# Editing a nanobody against a VOC domain-containing protein

The nanobody covers a helix and the following loop on its target, a VOC domain-containing protein. This surface offers a hydrophobic patch of leucine and proline, bordered by charged side chains.

Target sequence: MSCRISEIVVDARDPERLARFWSDVLGFVELSREDGAIEIGPASGFGGPQPTLLFIPVAEPTPGKLRLHFDVNPTDGDQERELTRLLELGARPTDVGQADSASWHVLADPEGNEFCLLRRRLDQL

Starting nanobody: EVQLVESGGGLVQAGGSLRLFCAASGFILGEIFTAWLRQAPGKRREWVALIFKSGKAFYADSVKDRFTISRDNAKNTVSLQMNSLKPEDTAIYFCARFTDDGSGLWGQGTQVTVSS

Structure prediction before any mutation:
Amino acid sequence: MSCRISEIVVDARDPERLARFWSDVLGFVELSREDGAIEIGPASGFGGPQPTLLFIPVAEPTPGKLRLHFDVNPTDGDQERELTRLLELGARPTDVGQADSASWHVLADPEGNEFCLLRRRLDQL
Amino acid sequence: EVQLVESGGGLVQAGGSLRLFCAASGFILGEIFTAWLRQAPGKRREWVALIFKSGKAFYADSVKDRFTISRDNAKNTVSLQMNSLKPEDTAIYFCARFTDDGSGLWGQGTQVTVSS
């Protein structure tokens, strides 16, 4: 017997901006909205194969390096095409000292949260 | 007024070299990251190279070891040295910076044509 990760909660200064960005990145849609918090997920909703995201309004999110970050993978093209798309969505390349030969790109979302774009293409769920 | 202007494009034979320039007015390139992208006819736009505020650079796999991005802070320019050019490098090349909403400041682009 075990648990599942059903949802990931993210403190956000601007939940609407983060929800829009991550919906475009992941192909998610808004599932609910309450008291400034915004939940996004696959169109099939909560409890499916992918966890949902909940952005909760916080005036001063904790600064500094994240202890957790997302790794995302391309599902429709290669990593180069996906990086172009993410840049146009507002992702910002971030220099955290990674090697020039690294196969991943370190990026930040509109609020500076680090995430990585990996090279390997995965099937879309 | 804030502008990016690309230059240095042209016709070159395969195996040749070109150097592209991106000049900024109205802002300082060294305080943001700058990217080169390209778009061939009938294809999606693709990134080519990035230069960070620190001067560190990343390249698309298709151009790695052939292209070099660099910045001249005194001239407020970014350049792209393109060596060992191939016909598949034929495209309009843009320099760009991006805002948080994905809209960015783009130049009009400069045509690079590599003949076989």
């Amino acid at each position: 017997m075990s648990c599942r990760i059903s949802e990931i909660v993210v403190d956000a200064r601007d939940p609407e901006r983060l929800a829009r960005f991550w919906s475009d990145v992941l192909g998610f849609v808004e599932l609910s909205r309450e008291d400034g918090a915004i939940e996004i997920g696959p169109a099939s909703g909560f409890g499916g194969p992918q966890p949902t995201l909940l952005f909760i309004p916080v005036a001063e999110p904790t600064p500094g390096k994240l202890r957790l970050h997302f790794d995302v993978n391309p599902t429709d093209g290669d990593q180069e095409r996906e990086l172009t798309r993410l840049l146009e969505l507002g992702a910002r390349p971030t220099d955290v000292g990674q090697a020039d030969s690294a196969s991943w790109h370190v990026l930040a979302d509109p609020e500076g949260n680090e995430f990585c774009l990996l090279r390997r293409r995965l099937d879309q769920l | 007024e804030v502008q990016l202007v690309e230059s240095g494009g042209g016709l070159v034979q395969a195996g040749g070299s070109l150097r592209l320039f991106c000049a900024a007015s109205g802002f300082i390139l060294g305080e943001i990251f700058t990217a080169w992208l390209r778009q061939a006819p009938g294809k999606r736009r693709e990134w080519v190279a990035l230069i960070f505020k620190s001067g560190k650079a990343f390249y698309a796999d298709s151009v790695k070891d052939r292209f070099t991005i660099s910045r001249d802070n005194a001239k407020n320019t970014v350049s792209l040295q393109m060596n060992s050019l191939k016909p598949e490098d034929t495209a309009i090349y843009f320099c760009a910076r991006f805002t948080d909403d994905g809209s960015g400041l783009w130049g009009q682009g400069t045509q690079v044509t590599v003949s076989s």

All structures and binding effects described here are computed, not measured. Each trial edits the reference, meaning the best design so far. Edited residues belong to the nanobody, and the partners they touch belong to the target. Numbering is sequential along each chain and follows no antibody scheme.

## Trial 1: Phe52Trp + Gly102Asn

Phe52 in CDR2 rests on target Pro93, Thr94 and Asp95, while Gly102 in CDR3 grazes Glu88, Leu89 and Gly90. The pair is predicted to be strongly deleterious. No reliable complex emerges, so contacts cannot explain the loss.

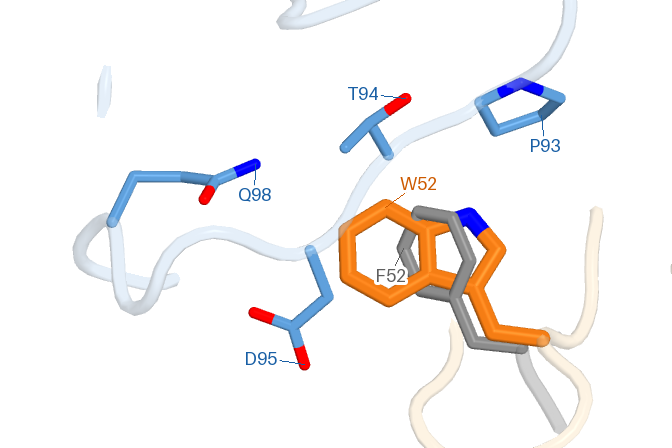
Phe52Trp, with the old side chain gray, the new one orange, and target Pro93, Thr94, Asp95 and Gln98 blue. Each close-up shows one of several predicted models, with close polar atoms joined by dashes; the description keeps to bonds found in a majority of the models.

## Trial 2: Lys56Tyr + Asp100Asn

Lys56 in CDR2 forms a salt bridge with target Asp95 and hydrogen-bonds to the Gln98 backbone. Asp100 in CDR3 pairs with target Arg17 and Arg92. These edits are expected to hurt greatly. The binding pose becomes uncertain, perhaps because both remove complementary charges.

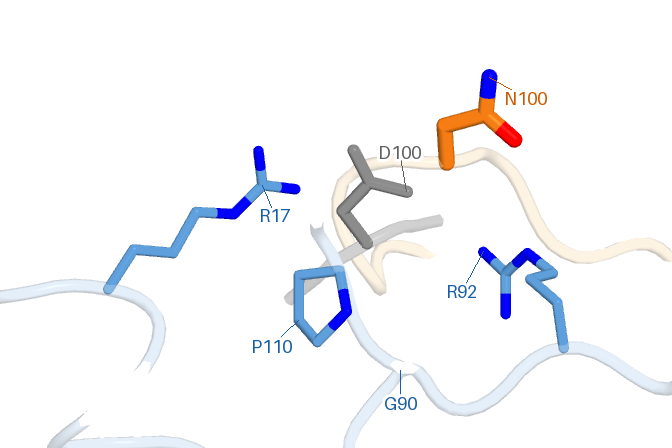
Asp100Asn beside target Arg17 and Arg92.

## Trial 3: Phe52Leu + Gly104Pro

Phe52 lies along target Pro93 to Asp95, whereas Gly104 in CDR3 has no lasting partner. The variant is predicted to bind more tightly and becomes the reference. Leu52 keeps the same partners, and Pro104 brushes Glu88. Leucine may fit better, or proline may stiffen CDR3.

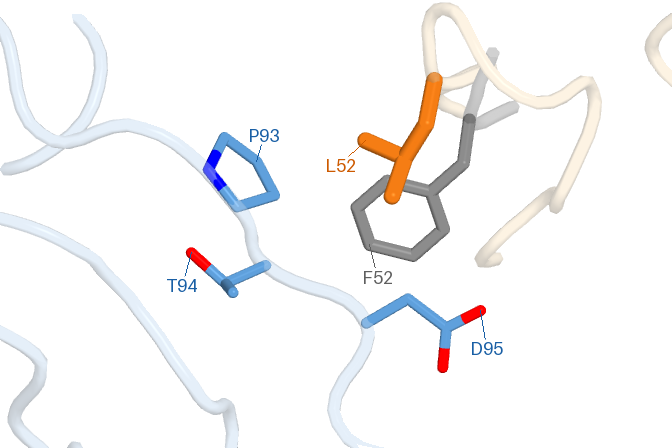
Phe52Leu against target Pro93, Thr94 and Asp95.

## Trial 4: Leu52Glu + Asp100Ser

Leu52 covers the same loop stretch, while Asp100 makes backbone hydrogen bonds to target Arg17 and Arg92 and a salt bridge with the latter. Binding is predicted to be much weaker, and no dependable pose is found. Glutamate may be repelled by Asp95, and serine cannot keep the salt bridge.

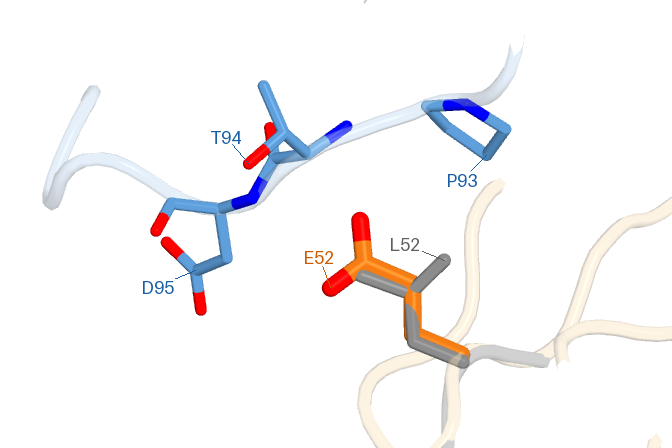
Leu52Glu near target Pro93, Thr94 and Asp95.

## Trial 5: Phe33Trp + Leu50Val

Phe33 in CDR1 sits against target Leu87, Arg92 and Pro93, and Leu50 in CDR2 touches Pro93. The pair is predicted to be neutral and is not kept. Both new residues retain those partners, suggesting some tolerance for size changes among hydrophobic side chains.

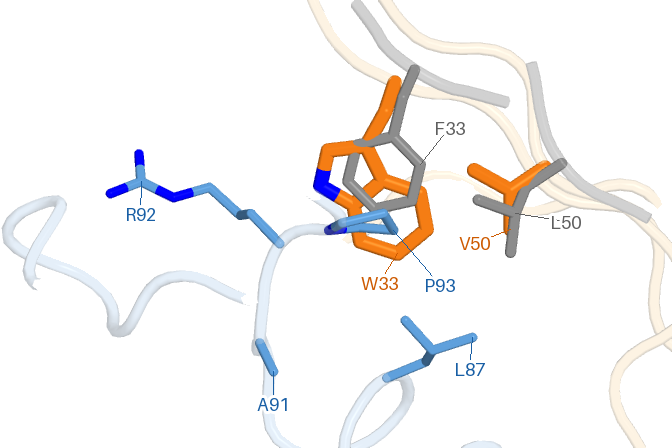
Phe33Trp + Leu50Val with target Leu87, Arg92 and Pro93.

## Trial 6: Leu50Ile + Pro104Tyr

Leu50 contacts target Pro93, and Pro104 skims Glu88. The edits are expected to hurt. Ile50 adds contact with Leu87, while Tyr104 lies against Leu87 and Glu88 and hydrogen-bonds to the Leu87 backbone. However, nanobody Phe98 trades Leu87 for Gly90 and Arg92, and nanobody Asp100 loses its backbone bond to Arg17. These rearrangements may outweigh the gains.

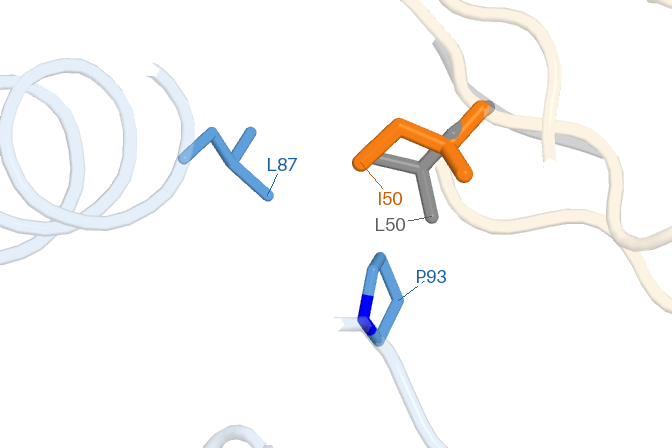
Leu50Ile beside target Leu87 and Pro93.

## Trial 7: Thr99Glu + Ser103Thr

In CDR3, Thr99 only just reaches target Arg92, and Ser103 makes no stable contact. The pair is predicted to be beneficial and is carried forward. Glu99 hydrogen-bonds to Arg92 through its backbone, Thr103 grazes Glu88, and nanobody Phe58 meets Gln98. No new salt bridge appears, so a better-seated loop may be the reason.

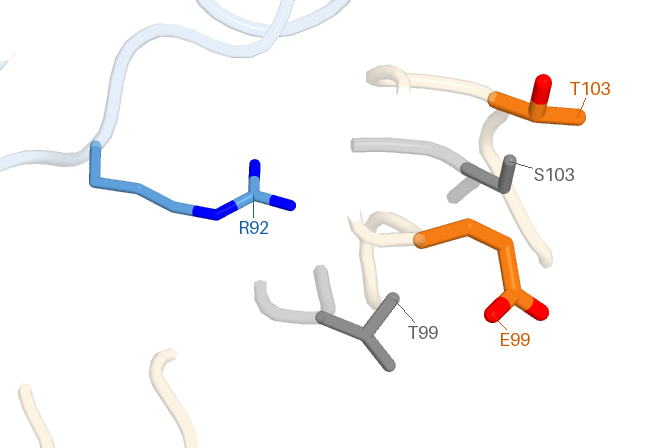
Thr99Glu + Ser103Thr near target Arg92, with the old binder overlaid on the new pose.

## Trial 8: Phe33Met + Thr103Ser

Phe33 spans target Leu87, Arg92 and Pro93, and Thr103 lightly touches Glu88. This variant is predicted to bind far more weakly. Met33 keeps only Pro93, and Ser103 loses touch with the target. A flexible chain probably covers this patch less well than a broad ring.

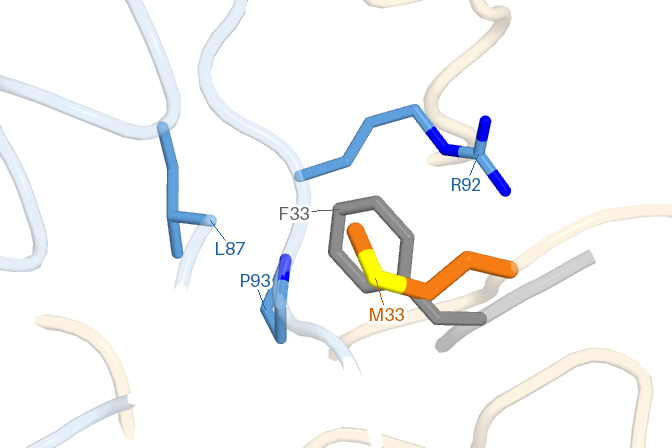
Phe33Met facing target Leu87, Arg92 and Pro93.

## Trial 9: Leu50Val + Asp100Tyr

Leu50 rests on target Pro93, while Asp100 now only brushes Arg17, Gly90 and Arg92. The edits are expected to help, and both enter the reference.

Val50 keeps Pro93. Tyr100 nestles among target Arg17, Arg20, Phe21, Leu89 and Pro110. It hydrogen-bonds to Asp24 and the backbones of Arg20 and Phe21, and its own backbone bonds to Arg17. A ring tipped with a hydroxyl suits this partly nonpolar, partly polar site and plausibly drives the gain, although valine may contribute.

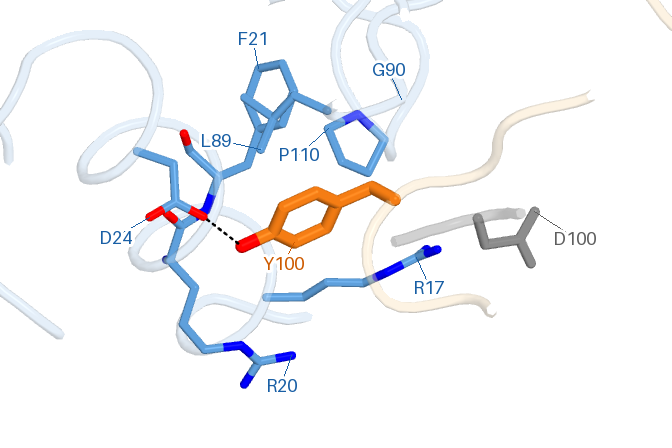
Asp100Tyr among target Arg17, Arg20, Phe21 and Asp24, with the old binder overlaid on the new pose.

## Trial 10: Phe33Met + Tyr100Asp

Phe33 covers target Leu87, Arg92 and Pro93, and Tyr100 fills the site around Phe21. The combination is predicted to be highly deleterious. Met33 again holds only Pro93, and nanobody Asp100 keeps just the backbone bond to Arg17. Lost ring packing at both sites is the likely cause.

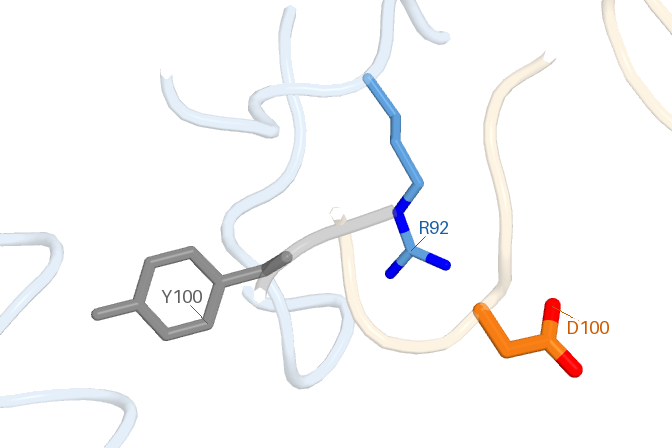
Tyr100Asp near target Arg92, with the old binder overlaid on the new pose.

## Trial 11: Val50Ile + Asp101Gly

Val50 touches target Pro93, and Asp101 in CDR3 forms salt bridges with Arg17 and Arg20. Weaker binding is predicted. Ile50 gains Leu87, but Gly101 has no steady partner and nanobody Tyr100 loses Leu89. The missing salt bridges may be responsible, though isoleucine also features in the setback of trial 6.

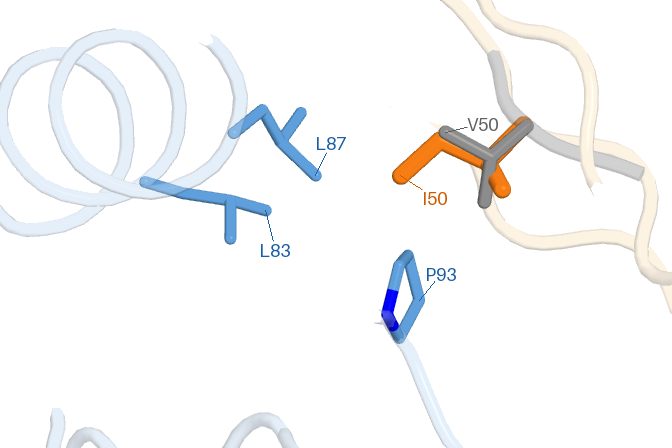
Val50Ile with target Leu83, Leu87 and Pro93.

## Trial 12: Phe33His + Phe58Leu

Phe33 lies on target Leu87, Arg92 and Pro93, and Phe58 in CDR2 on Asp95 and Gln98. These edits are expected to hurt badly. The nanobody cannot be placed with confidence. Histidine may be too polar for its patch, or leucine too small to replace the ring.

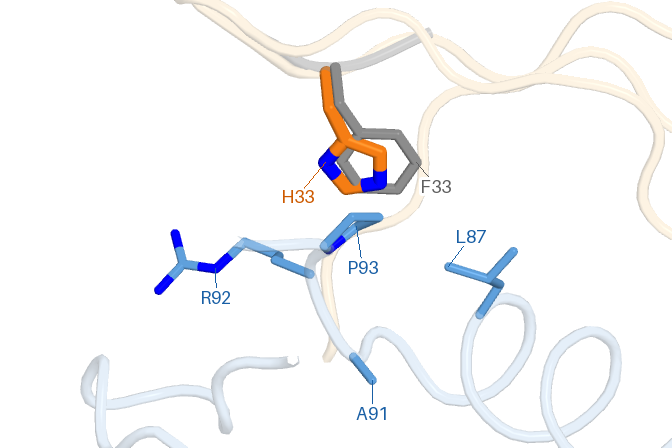
Phe33His beside target Leu87, Arg92 and Pro93.

## Trial 13: Tyr100Asp + Asp101Lys

Tyr100 occupies the site by target Phe21, while Asp101 pairs with Arg17 and Arg20. The variant is predicted to bind much more weakly. Nanobody Asp100 gains a salt bridge with Arg92 but lacks the ring's packing, and Lys101 hardly reaches Arg17. Placing a positive charge near arginines probably adds to the cost.

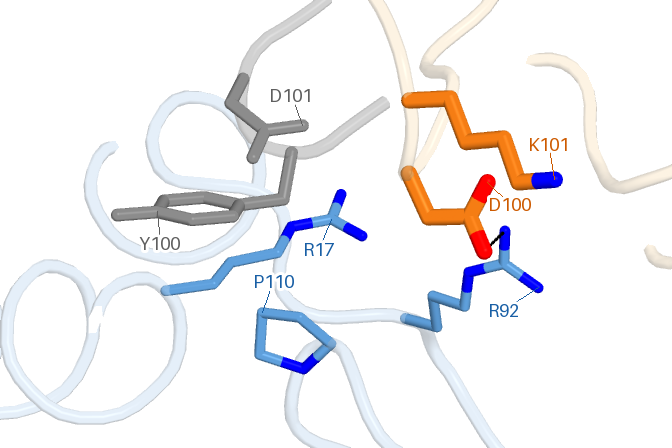
Tyr100Asp + Asp101Lys near target Arg17, Arg92 and Pro110, with the old binder overlaid on the new pose.

## Trial 14: Tyr100Leu + Asp101Met

Tyr100 hydrogen-bonds to target Asp24, and Asp101 balances the charge of Arg17 and Arg20. Replacing both is predicted to be strongly deleterious. Leu100 touches only Pro110, and Met101 only Arg17. Hydrophobic bulk apparently cannot stand in for the ring and the polar bonds.

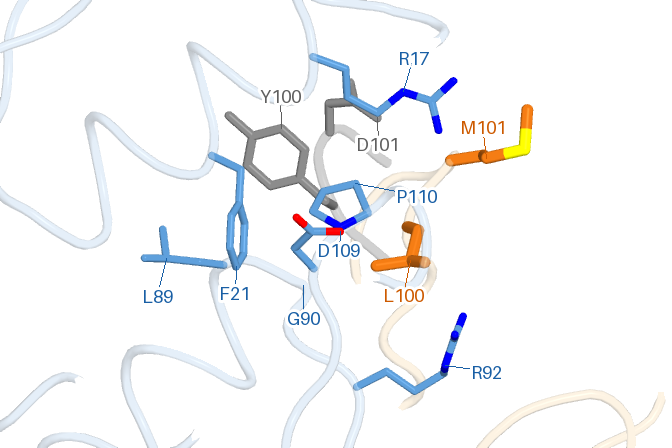
Tyr100Leu + Asp101Met among target Arg17, Phe21, Leu89 and Pro110.

## Trial 15: Val50Leu + Tyr100Leu

Val50 meets target Pro93, and Tyr100 lies against Phe21 and its neighbors. Far weaker binding is expected. Leu50 retains Pro93, while Leu100 keeps the backbone bond to Arg17 but leans on Arg92. Nanobody Asp101 is unchanged this time, which strengthens the inference that leucine is a poor substitute for tyrosine.

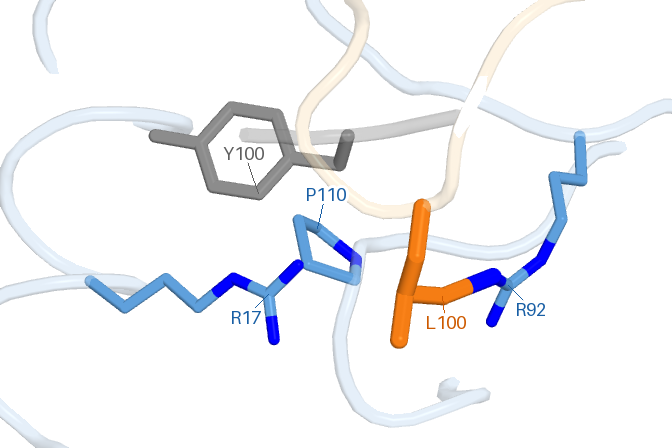
Tyr100Leu with target Arg17, Arg92 and Pro110, and the old binder overlaid on the new pose.

## Trial 16: Leu52Arg + Tyr100Ala

Leu52 rests on target Pro93 and Thr94, and Tyr100 reaches Phe21 and Asp24. The pair is expected to hurt greatly. Arg52 adds contact with Asp95 and a hydrogen bond to the Thr94 backbone, but Ala100 touches only Pro110. The additions seem unable to offset the vacated tyrosine site.

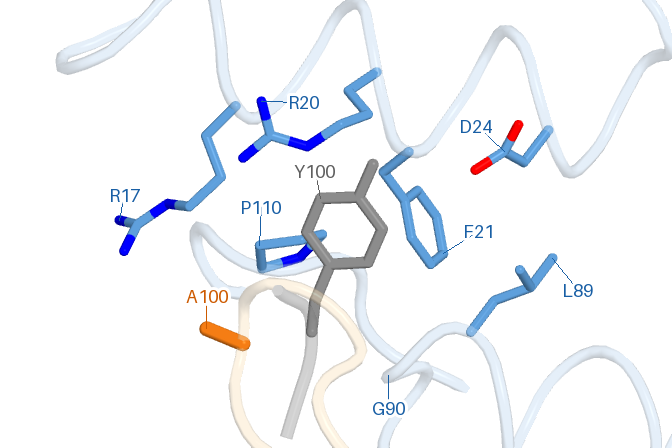
Tyr100Ala facing target Arg20, Phe21, Asp24 and Pro110.

## Trial 17: Phe98Ser + Tyr100Ile

In CDR3, Phe98 covers target Leu87 and Glu88, and Tyr100 sits by Phe21. This variant is predicted to bind far more weakly. The pose shifts, with Ser98 meeting Gly90 and Arg92 and the Ile100 backbone bonding to Arg92. Removing both rings may leave CDR3 poorly anchored.

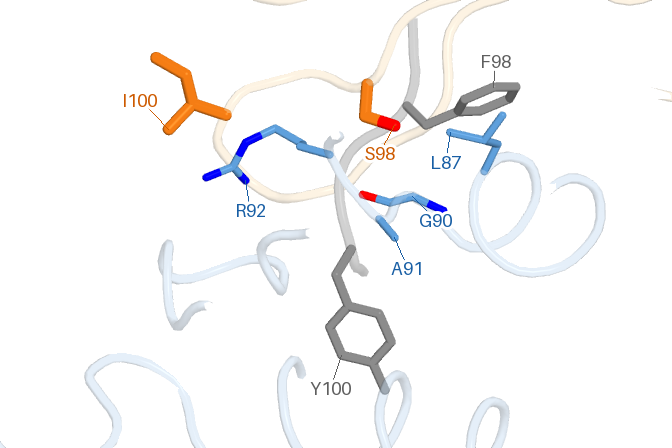
Phe98Ser + Tyr100Ile near target Leu87, Gly90 and Arg92, with the old binder overlaid on the new pose.

## The final design

The best design comes from trial 9 and carries Leu50Val + Phe52Leu + Thr99Glu + Asp100Tyr + Ser103Thr + Gly104Pro. It has a confidently modelled interface and is predicted to bind much more tightly than the starting nanobody.

Final sequence: EVQLVESGGGLVQAGGSLRLFCAASGFILGEIFTAWLRQAPGKRREWVAVILKSGKAFYADSVKDRFTISRDNAKNTVSLQMNSLKPEDTAIYFCARFEYDGTPLWGQGTQVTVSS

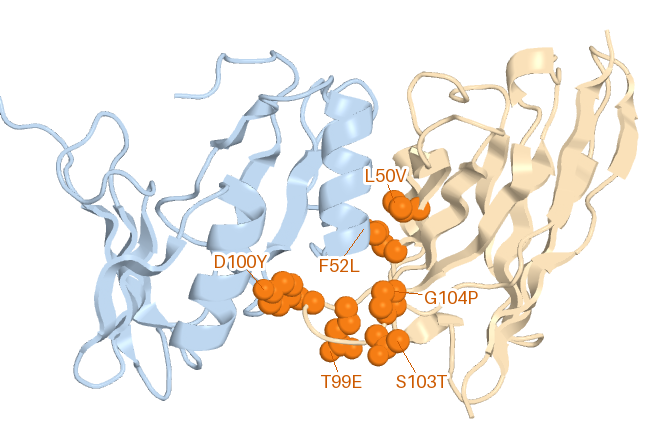
The final complex, with the target pale blue, the nanobody pale orange and the changed side chains as orange spheres.

## What this target wants

Because every trial pairs its edits, preferences at single positions are inferences. The predictions favor aromatic rings at nanobody positions 33 and 98 around target Leu87, with valine at 50 and leucine at 52 against Pro93. In CDR3 they favor Tyr100 for packing and hydrogen bonding near target Phe21 and Asp24, and an acidic residue at 101 facing Arg17 and Arg20. Glu99, Thr103 and Pro104 may support the loop's shape.

Unchanged nanobody residues complete the modelled interface. Lys56 and Phe58 lie on the target loop, Trp47 lies on the helix, and Arg45 and Asp61 pair with target Glu88 and Arg119, respectively.

The predictions disfavor variants with methionine or histidine at 33, isoleucine at 50, or tryptophan or a charged residue at 52, as well as those that give up Phe98, Tyr100 or Asp101. They also caution against gaining new contacts at the expense of established ones.